# Mutating a nanobody against metallo-beta-lactamase domain-containing protein 1

The target is bacterial metallo-beta-lactamase domain-containing protein 1.

Target sequence: MLLNVLIQGSGFPRLRSTVTLLQSQKRNILVDSGLSDDAGRLVLALKERGLTPDDVDVVVATHLHYDHCGNHLLFRNARYIVGAKDFIENARFIEAYHQDATPGKTATSDLLREHYQTVKDFYVRSIVREVSRNIEFYNRVLERDARFVPIEGSHWLTEEVEVLPTPGHTHGHISIVAHGARTDSEEAPRKILIAGDALFTRKTLLEDAERELQLAQDTALYSHTRRKLLSEYRHIIPGHDGLVEAP

Starting nanobody, numbered sequentially along the chain: QVQLVESGGGLVQAGGSLRLSCAASRRSLSFYDMAWFRQAPGKEREFVAKISKIDGSTTYGDSVKGRFTISRDNAEYLVYLQMDSLKPEDTAVYYCAAVHFNFGDNGESEFSYWGQGTQVTVSS

Computed backbone of the complex, before any changes:
């Protein structure tokens, strides 16, 4: 199978999720869809591989934070894989978002702070802005649009592409394991973990990252998941970084 | 790899009923989206029914809708095709098929694992 990073993510202060393309058994699978502003970059990156957005069969959301699902709707022919707990929790968040007269300043602020683990008002305003820019997508989460495939437990999308529960950052967080993956720079097949925000950056792979730990909905479970992943996987794409080798 | 074995085929009179079963070896059927296909002599293999591993949702071919029912057991070791109001046109070899994830297409190329088939003959 082929694996290509279409957008290399970045950590703070300009959070941008990594977007990865998997080509397995004649299927085109995207893991996350980046920021809403990345739409043009995604189209160009796909075109360089002879693909259009309509050629994408699946878009996986590692979780439903705004920087990971900004362009899901670009992929009109795709099914959307998401962890079932995150699907439910985001539907509740968006319902409360619509009931609030001034989102982020009143009744939704507790849910928003819990969902994104933030106490800073400027982060709350940024999140509200980004959710509002992508509100059509989040409304489809609330409406339980038929394109969503909420899952629990481990699943396979192909013989080579495994969905792995990796809870902690969010309760329904999922990662992808690509078995026998080849990249443009490496012809030898490898097992590559596409971690999402279970592992944020290459810097946090070396240390127990206190800042990223504090962003977790469940800090104990995040630490457990992180330790397990680092013991089992050597080749990793963190949620906000490119492909790295774990120590 | 999963190995699939169909059973329950045979001869039945028009208007009758028959239940086909599909058993897996080596793995539970809960890991797979499951389907039934059929092939009459001299014809291409035709989609009959499918059932999702995720939510149990079902899809049927136009020629069997309302007459056939796909289901799985509570332990997910067996998949069934209940065939009611059988017609001579239903005469075919019936195949059980499996795939890890069905992307929505009903084509035979969507399915990776196949049984050997069981003959169903509907007499007039």
């Amino acid at each position: 199978m082929l694996l290509n990073v279409l957008i290399q993510g970045s950590g703070f202060p300009r959070l941008r999720s990594t977007v990865t393309l998997l080509q397995s058994q004649k299927r085109n699978i995207l893991v996350d869809s980046g920021l809403s502003d990345d739409a043009g970059r995604l189209v160009l990156a796909l075109k360089e591989r002879g693909l259009t957005p309509d050629d994408v069969d699946v878009v996986v959301a590692t979780h439903l934070h705004y920087d990971h699902c900004g362009n899901h709707l670009l992929f009109r022919n795709a099914r959307y894989i998401v962890g079932a707990k995150d699907f439910i929790e985001n539907a509740r968040f968006i319902e409360a978002y619509h009931q609030d007269a001034t989102p982020g300043k009143t009744a939704t602020s507790d849910l928003l702070r819990e969902h994104y683990q933030t106490v800073k008002d400027f982060y709350v305003r940024s999140i509200v802005r980004e959710v509002s820019r992508n509100i059509e997508f989040y409304n489809r989460v609330l409406e339980r649009d038929a394109r969503f495939v909420p899952i629990e437990g481990s699943h396979w999308l192909t013989e080579e592409v495994e969905v792995l529960p990796t809870p902690g950052h969010t309760h329904g967080h999922i990662s992808i394991v690509a078995h026998g993956a080849r990249t443009d720079s490496e012809e030898a097949p490898r097992k590559i973990l596409i971690a999402g925000d279970a592992l944020f950056t290459r810097k946090t792979l070396l240390e127990d990252a206190e800042r990223e730990l504090q962003l977790a909905q469940d800090t104990a479970l995040y630490s457990h998941t992180r330790r397990k992943l680092l013991s089992e996987y050597r080749h990793i794409i963190p949620g906000h970084d490119g492909l790295v080798e774990a120590p | 790899q999963v190995q699939l074995v169909e059973s329950g085929g045979g001869l039945v009179q028009a208007g009758g009923s028959l239940r086909l079963s599909c058993a897996a070896s080596r793995r539970s059927l809960s890991f797979y989206d499951m389907a039934w296909f059929r092939q009459a002599p001299g014809k291409e293999r035709e989609f009959v029914a499918k059932i999702s591993k995720i939510d149990g949702s079902t899809t049927y071919g136009d020629s069997v809708k309302g007459r056939f029912t796909i289901s799985r057991d509570n332990a997910e070791y067996l998949v069934y095709l209940q065939m009611d109001s059988l017609k001579p046109e239903d005469t075919a070899v019936y195949y059980c098929a499996a795939v890890h994830f069905n992307f929505g297409d009903n084509g035979e190329s969507e399915f990776s694992y196949w049984g050997q088939g069981t003959q169903v003959t509907v007499s007039s």

Every structure and effect on binding described here is computed rather than measured.

## Round 1: p.Phe101Tyr

The binder with p.Phe101Tyr is predicted to be much weaker than its parent, the best design so far. Phe101, in the binder's CDR3 loop, rests against the target's Ile81, Val149 and Leu157. With tyrosine, the complex cannot be modelled reliably. The added hydroxyl may be costly to bury among these hydrophobic side chains, and Phe101 stays.

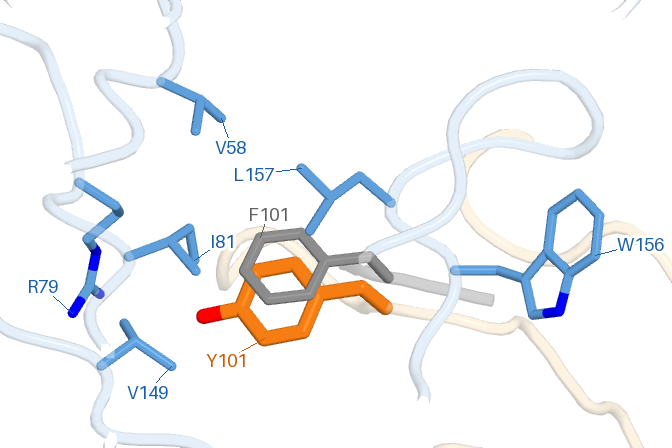
Binder p.Phe101Tyr near target Ile81, Val149 and Leu157, with the old side chain gray, the new one orange and target residues blue. Here and below, any dashes link polar atoms that lie close in one sampled model; the text counts only contacts that most of the models share.

## Round 2: p.His100Phe

The CDR3 mutation p.His100Phe makes little difference to predicted binding. His100 lies against the target's Trp156, Thr158 and Glu159 and hydrogen-bonds to Glu159. Phenylalanine touches the same residues but cannot form the bond. Either that bond is worth little or the larger ring compensates. The parent is retained.

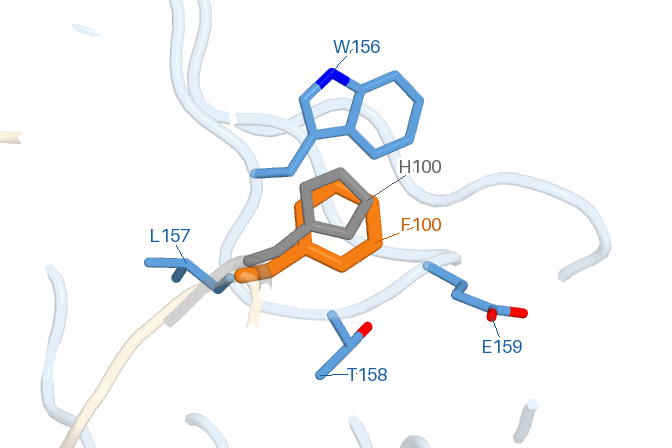
Binder p.His100Phe beside target Trp156, Thr158 and Glu159.

## Round 3: p.Phe101Ile

Within CDR3, p.Phe101Ile is predicted to disfavor binding. The variant has no dependable placement on the target, so its contacts are unknown. Isoleucine is hydrophobic but shorter and branched, which suggests that the target's Ile81, Val149 and Leu157 also need the reach and shape of the phenyl ring. Phe101 remains.

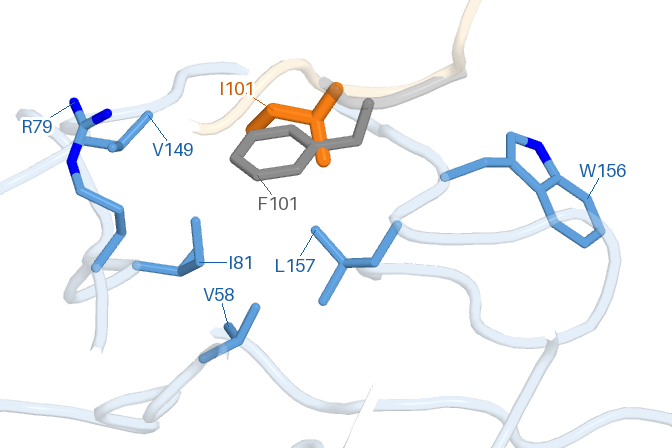
Binder p.Phe101Ile with target Ile81, Val149 and Leu157.

## Round 4: p.Asn102Ser

For p.Asn102Ser, the prediction is essentially no change in binding. Asparagine at this CDR3 position only grazes the target's Arg79, as does serine. Exchanging small polar side chains with so little contact apparently costs nothing and gains nothing, and the parent stands.

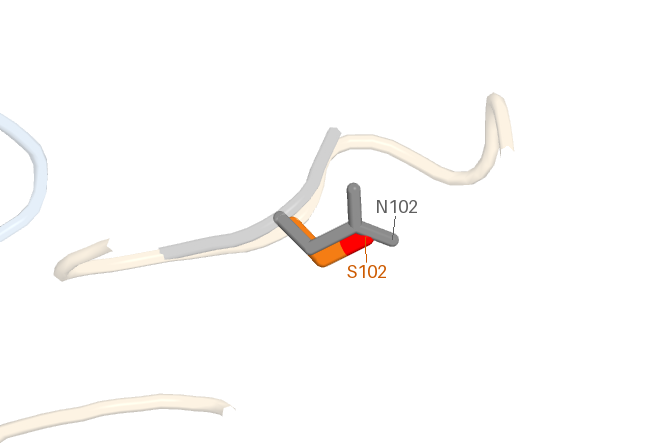
Binder p.Asn102Ser, with no target residue near enough to draw.

## Round 5: p.Phe31Asp

With p.Phe31Asp, predicted binding improves. Neither residue at this CDR1 position makes a lasting contact with the target, although the binder's Lys53 now leans against the target's His155. The benefit may be indirect, with a charged group in place of a bulky ring letting nearby loops settle differently. This variant becomes the parent.

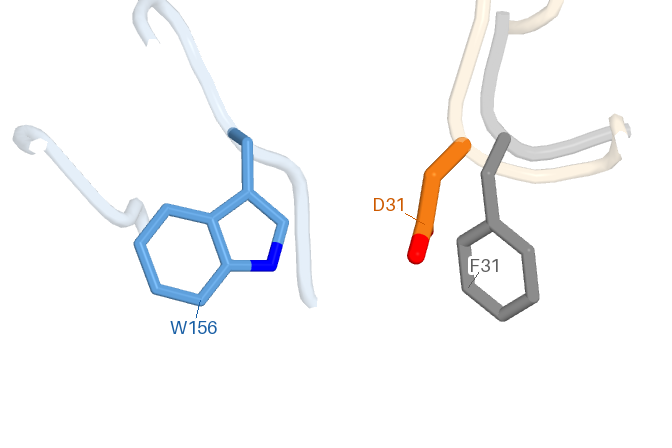
Binder p.Phe31Asp near target Trp156.

## Round 6: p.Phe101Pro

The binder carrying p.Phe101Pro is expected to be far weaker than the parent. Its position on the target is uncertain. Proline removes the ring that meets the target's Ile81, Val149 and Leu157, and it also constrains the CDR3 backbone. Either change could be responsible, and Phe101 is kept.

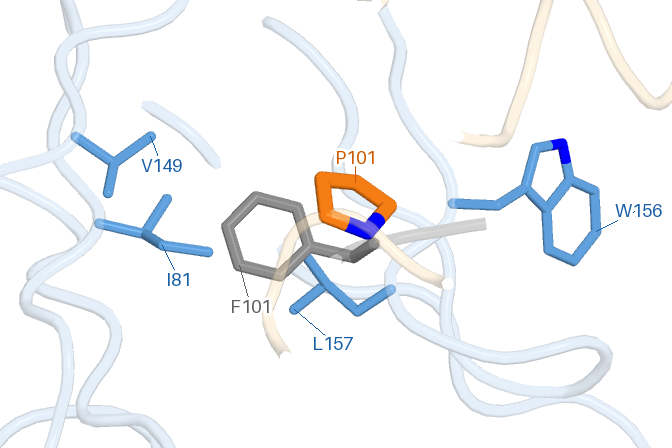
Binder p.Phe101Pro, laid onto the parent's pose, near target Ile81, Val149 and Leu157.

## Round 7: p.Tyr113Leu

The mutation p.Tyr113Leu leaves the binder with about the same predicted binding. Tyr113, in CDR3, hydrogen-bonds to the target's Glu159, whereas leucine makes no persistent contact. The bond seems dispensable here, a reminder that a visible contact need not contribute much. The parent keeps Tyr113.

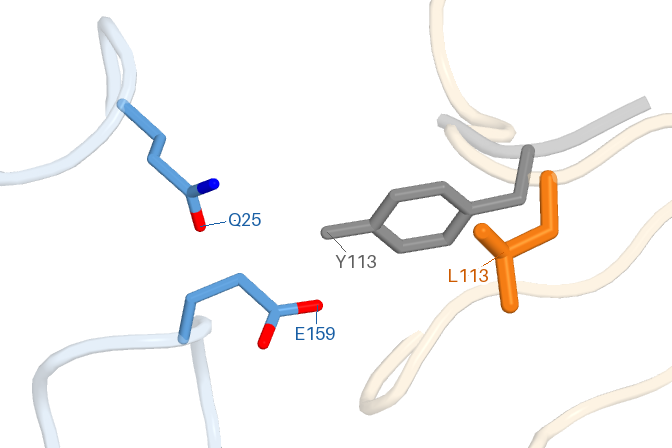
Binder p.Tyr113Leu with target Gln25 and Glu159.

## Round 8: p.His100Arg

In the binder's CDR3, p.His100Arg is predicted to favor binding. In the parent, His100 touches the target's Trp156 and Glu159 and hydrogen-bonds to the latter. Arginine contacts both, adds Thr158 and forms a salt bridge with Glu159. Its long side chain can lie along the surface while presenting a positive charge to the carboxylate, which plausibly explains the gain.

Elsewhere, the binder's Asp31 gains hydrogen bonds to the target's His155 and the backbone of Trp156, while binder Lys53 loses its contact with His155. The new parent carries Asp31 and Arg100.

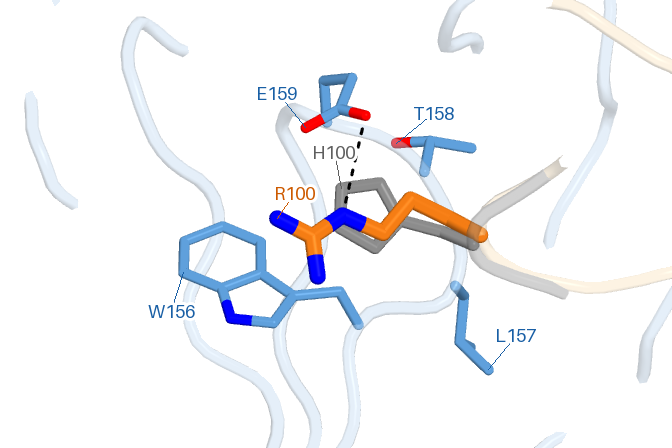
Binder p.His100Arg beside target Trp156, Thr158 and Glu159.

## Round 9: p.Arg100Gly

The predicted change for p.Arg100Gly is a large decrease in binding. No trustworthy arrangement of the complex emerges. Glycine has no side chain to cover the target's Trp156 and Thr158 or pair with Glu159, and its flexibility may also loosen CDR3. Arg100 stays.

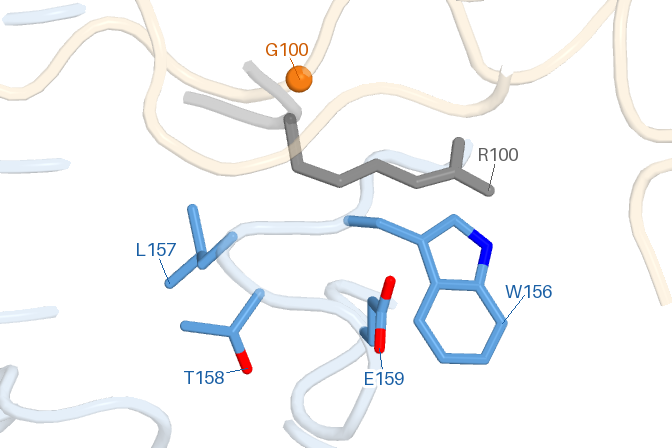
Binder p.Arg100Gly near target Trp156, Thr158 and Glu159.

## Round 10: p.Arg100Gln

With p.Arg100Gln, modelled binding weakens sharply. Glutamine still touches the target's Trp156 and Thr158 but loses all contact with Glu159, and both hydrogen bonds from the binder's Asp31 disappear. Histidine, phenylalanine and arginine all reach Glu159, so the loss may reflect coverage as well as charge. The parent is unchanged.

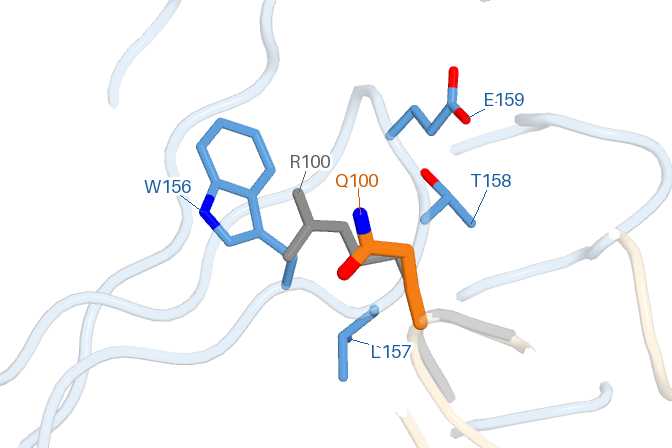
Binder p.Arg100Gln with target Trp156, Thr158 and Glu159.

## Round 11: p.Lys53Tyr

The binder with p.Lys53Tyr is a much weaker candidate by prediction. Lys53, in CDR2, hydrogen-bonds to the backbone of the target's Trp156. Tyrosine instead rests against the target's His155 and hydrogen-bonds to it, while binder Asp31 loses its bonds to both residues. The ring appears to gain a local contact at the expense of a more useful network, and Lys53 is retained.

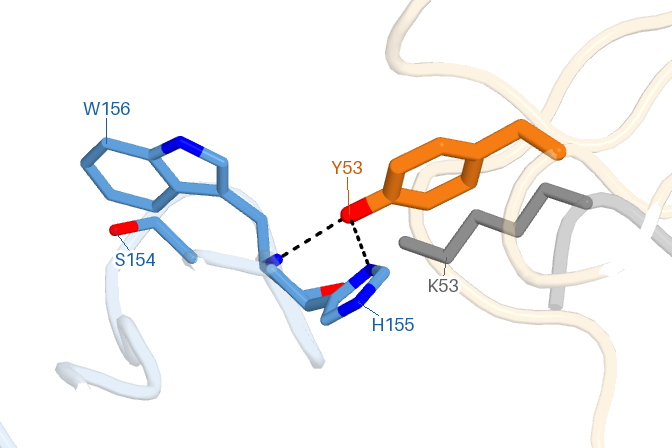
Binder p.Lys53Tyr near target Ser154, His155 and Trp156.

## Round 12: p.Asp31Arg

The mutation p.Asp31Arg is predicted to make the nanobody bind far worse. Asp31 hydrogen-bonds to the target's His155 and the backbone of Trp156, while the arginine variant cannot be placed with confidence. Arginine reverses the charge and cannot accept hydrogen bonds as aspartate does. Since phenylalanine is also less favorable here, bulk may matter too. Asp31 remains.

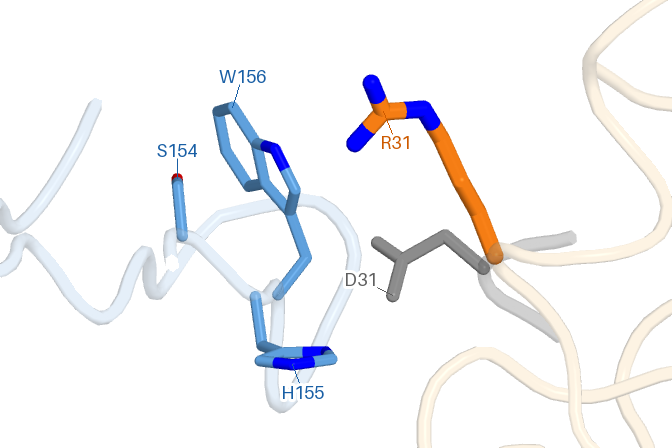
Binder p.Asp31Arg near target Ser154, His155 and Trp156.

## Round 13: p.Tyr32His

Within CDR1, p.Tyr32His is expected to work against binding. Tyr32 only brushes the target's Glu159, and the shorter histidine has no consistent contact. So small a difference does not readily explain the decline. The parent keeps Tyr32.

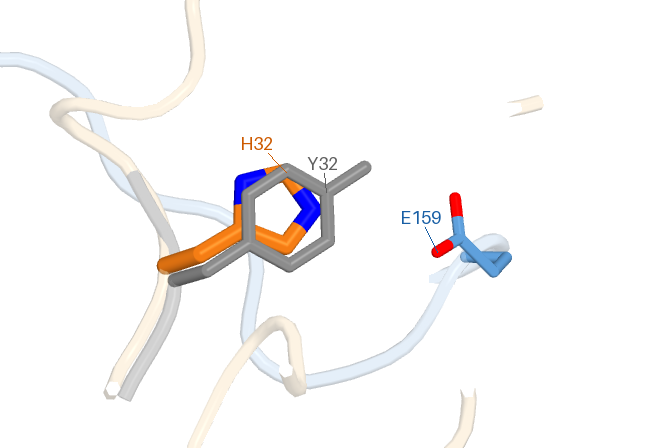
Binder p.Tyr32His with target Glu159.

## Round 14: p.Phe103Leu

For p.Phe103Leu, the computed change is an increase in binding. Phe103, in CDR3, sits against the target's Arg27, Asp57 and Val58. Leucine keeps the first two contacts, gives up Val58 and gains a hydrogen bond from its backbone to the target's Arg79.

The backbone of binder Phe101 also gains a hydrogen bond to target Arg27, and binder Tyr113 settles against target Glu159. The smaller side chain may let CDR3 approach more closely. This mutation is carried forward.

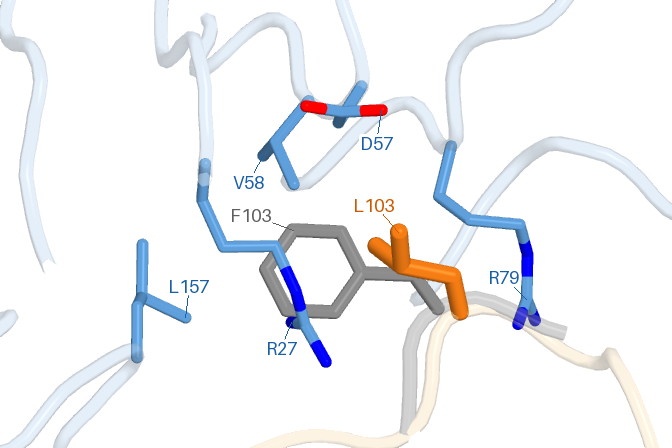
Binder p.Phe103Leu among target Arg27, Asp57, Val58 and Arg79.

## The resulting design

The best design combines p.Phe31Asp, p.His100Arg and p.Phe103Leu. It is predicted to bind far better than the starting nanobody, with a confidently modelled interface.

Final sequence: QVQLVESGGGLVQAGGSLRLSCAASRRSLSDYDMAWFRQAPGKEREFVAKISKIDGSTTYGDSVKGRFTISRDNAEYLVYLQMDSLKPEDTAVYYCAAVRFNLGDNGESEFSYWGQGTQVTVSS

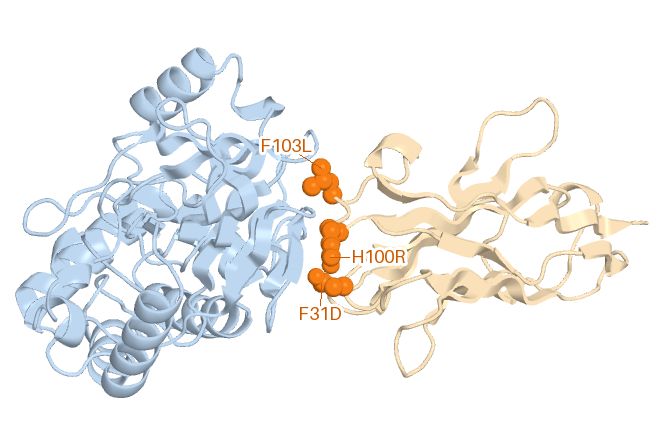
The whole final complex, with the target pale blue, the binder pale orange and the mutated side chains as orange spheres.

## What the predictions favor for this target

At the center, the predictions favor phenylalanine at binder position 101, which in the final design contacts the target's Val58, Arg79, Ile81, Val149 and Leu157. Tyrosine, isoleucine and proline all fare worse. At binder position 103, leucine is preferred to phenylalanine, alongside backbone hydrogen bonds from CDR3 to the target's Arg27 and Arg79.

Along the target's His155 to Glu159 stretch, the predictions favor a polar network. Binder position 100 does best with a long, positive arginine that covers Trp156 and pairs with Glu159. Position 31 favors a short, acidic aspartate that bonds to His155 and the Trp156 backbone, and position 53 favors lysine, which also bonds to that backbone. Glycine or glutamine at 100, arginine at 31 and tyrosine at 53 carry large predicted penalties. Binder Tyr32, which hydrogen-bonds to target Glu159 in the final design, is preferred to histidine.

Binder Ile54 contacts the target's Val149, Ile151 and His155, and binder Glu110 forms a salt bridge with target Arg27, but neither position is tested. Binder positions 102 and 113 each tolerate the one substitution tried.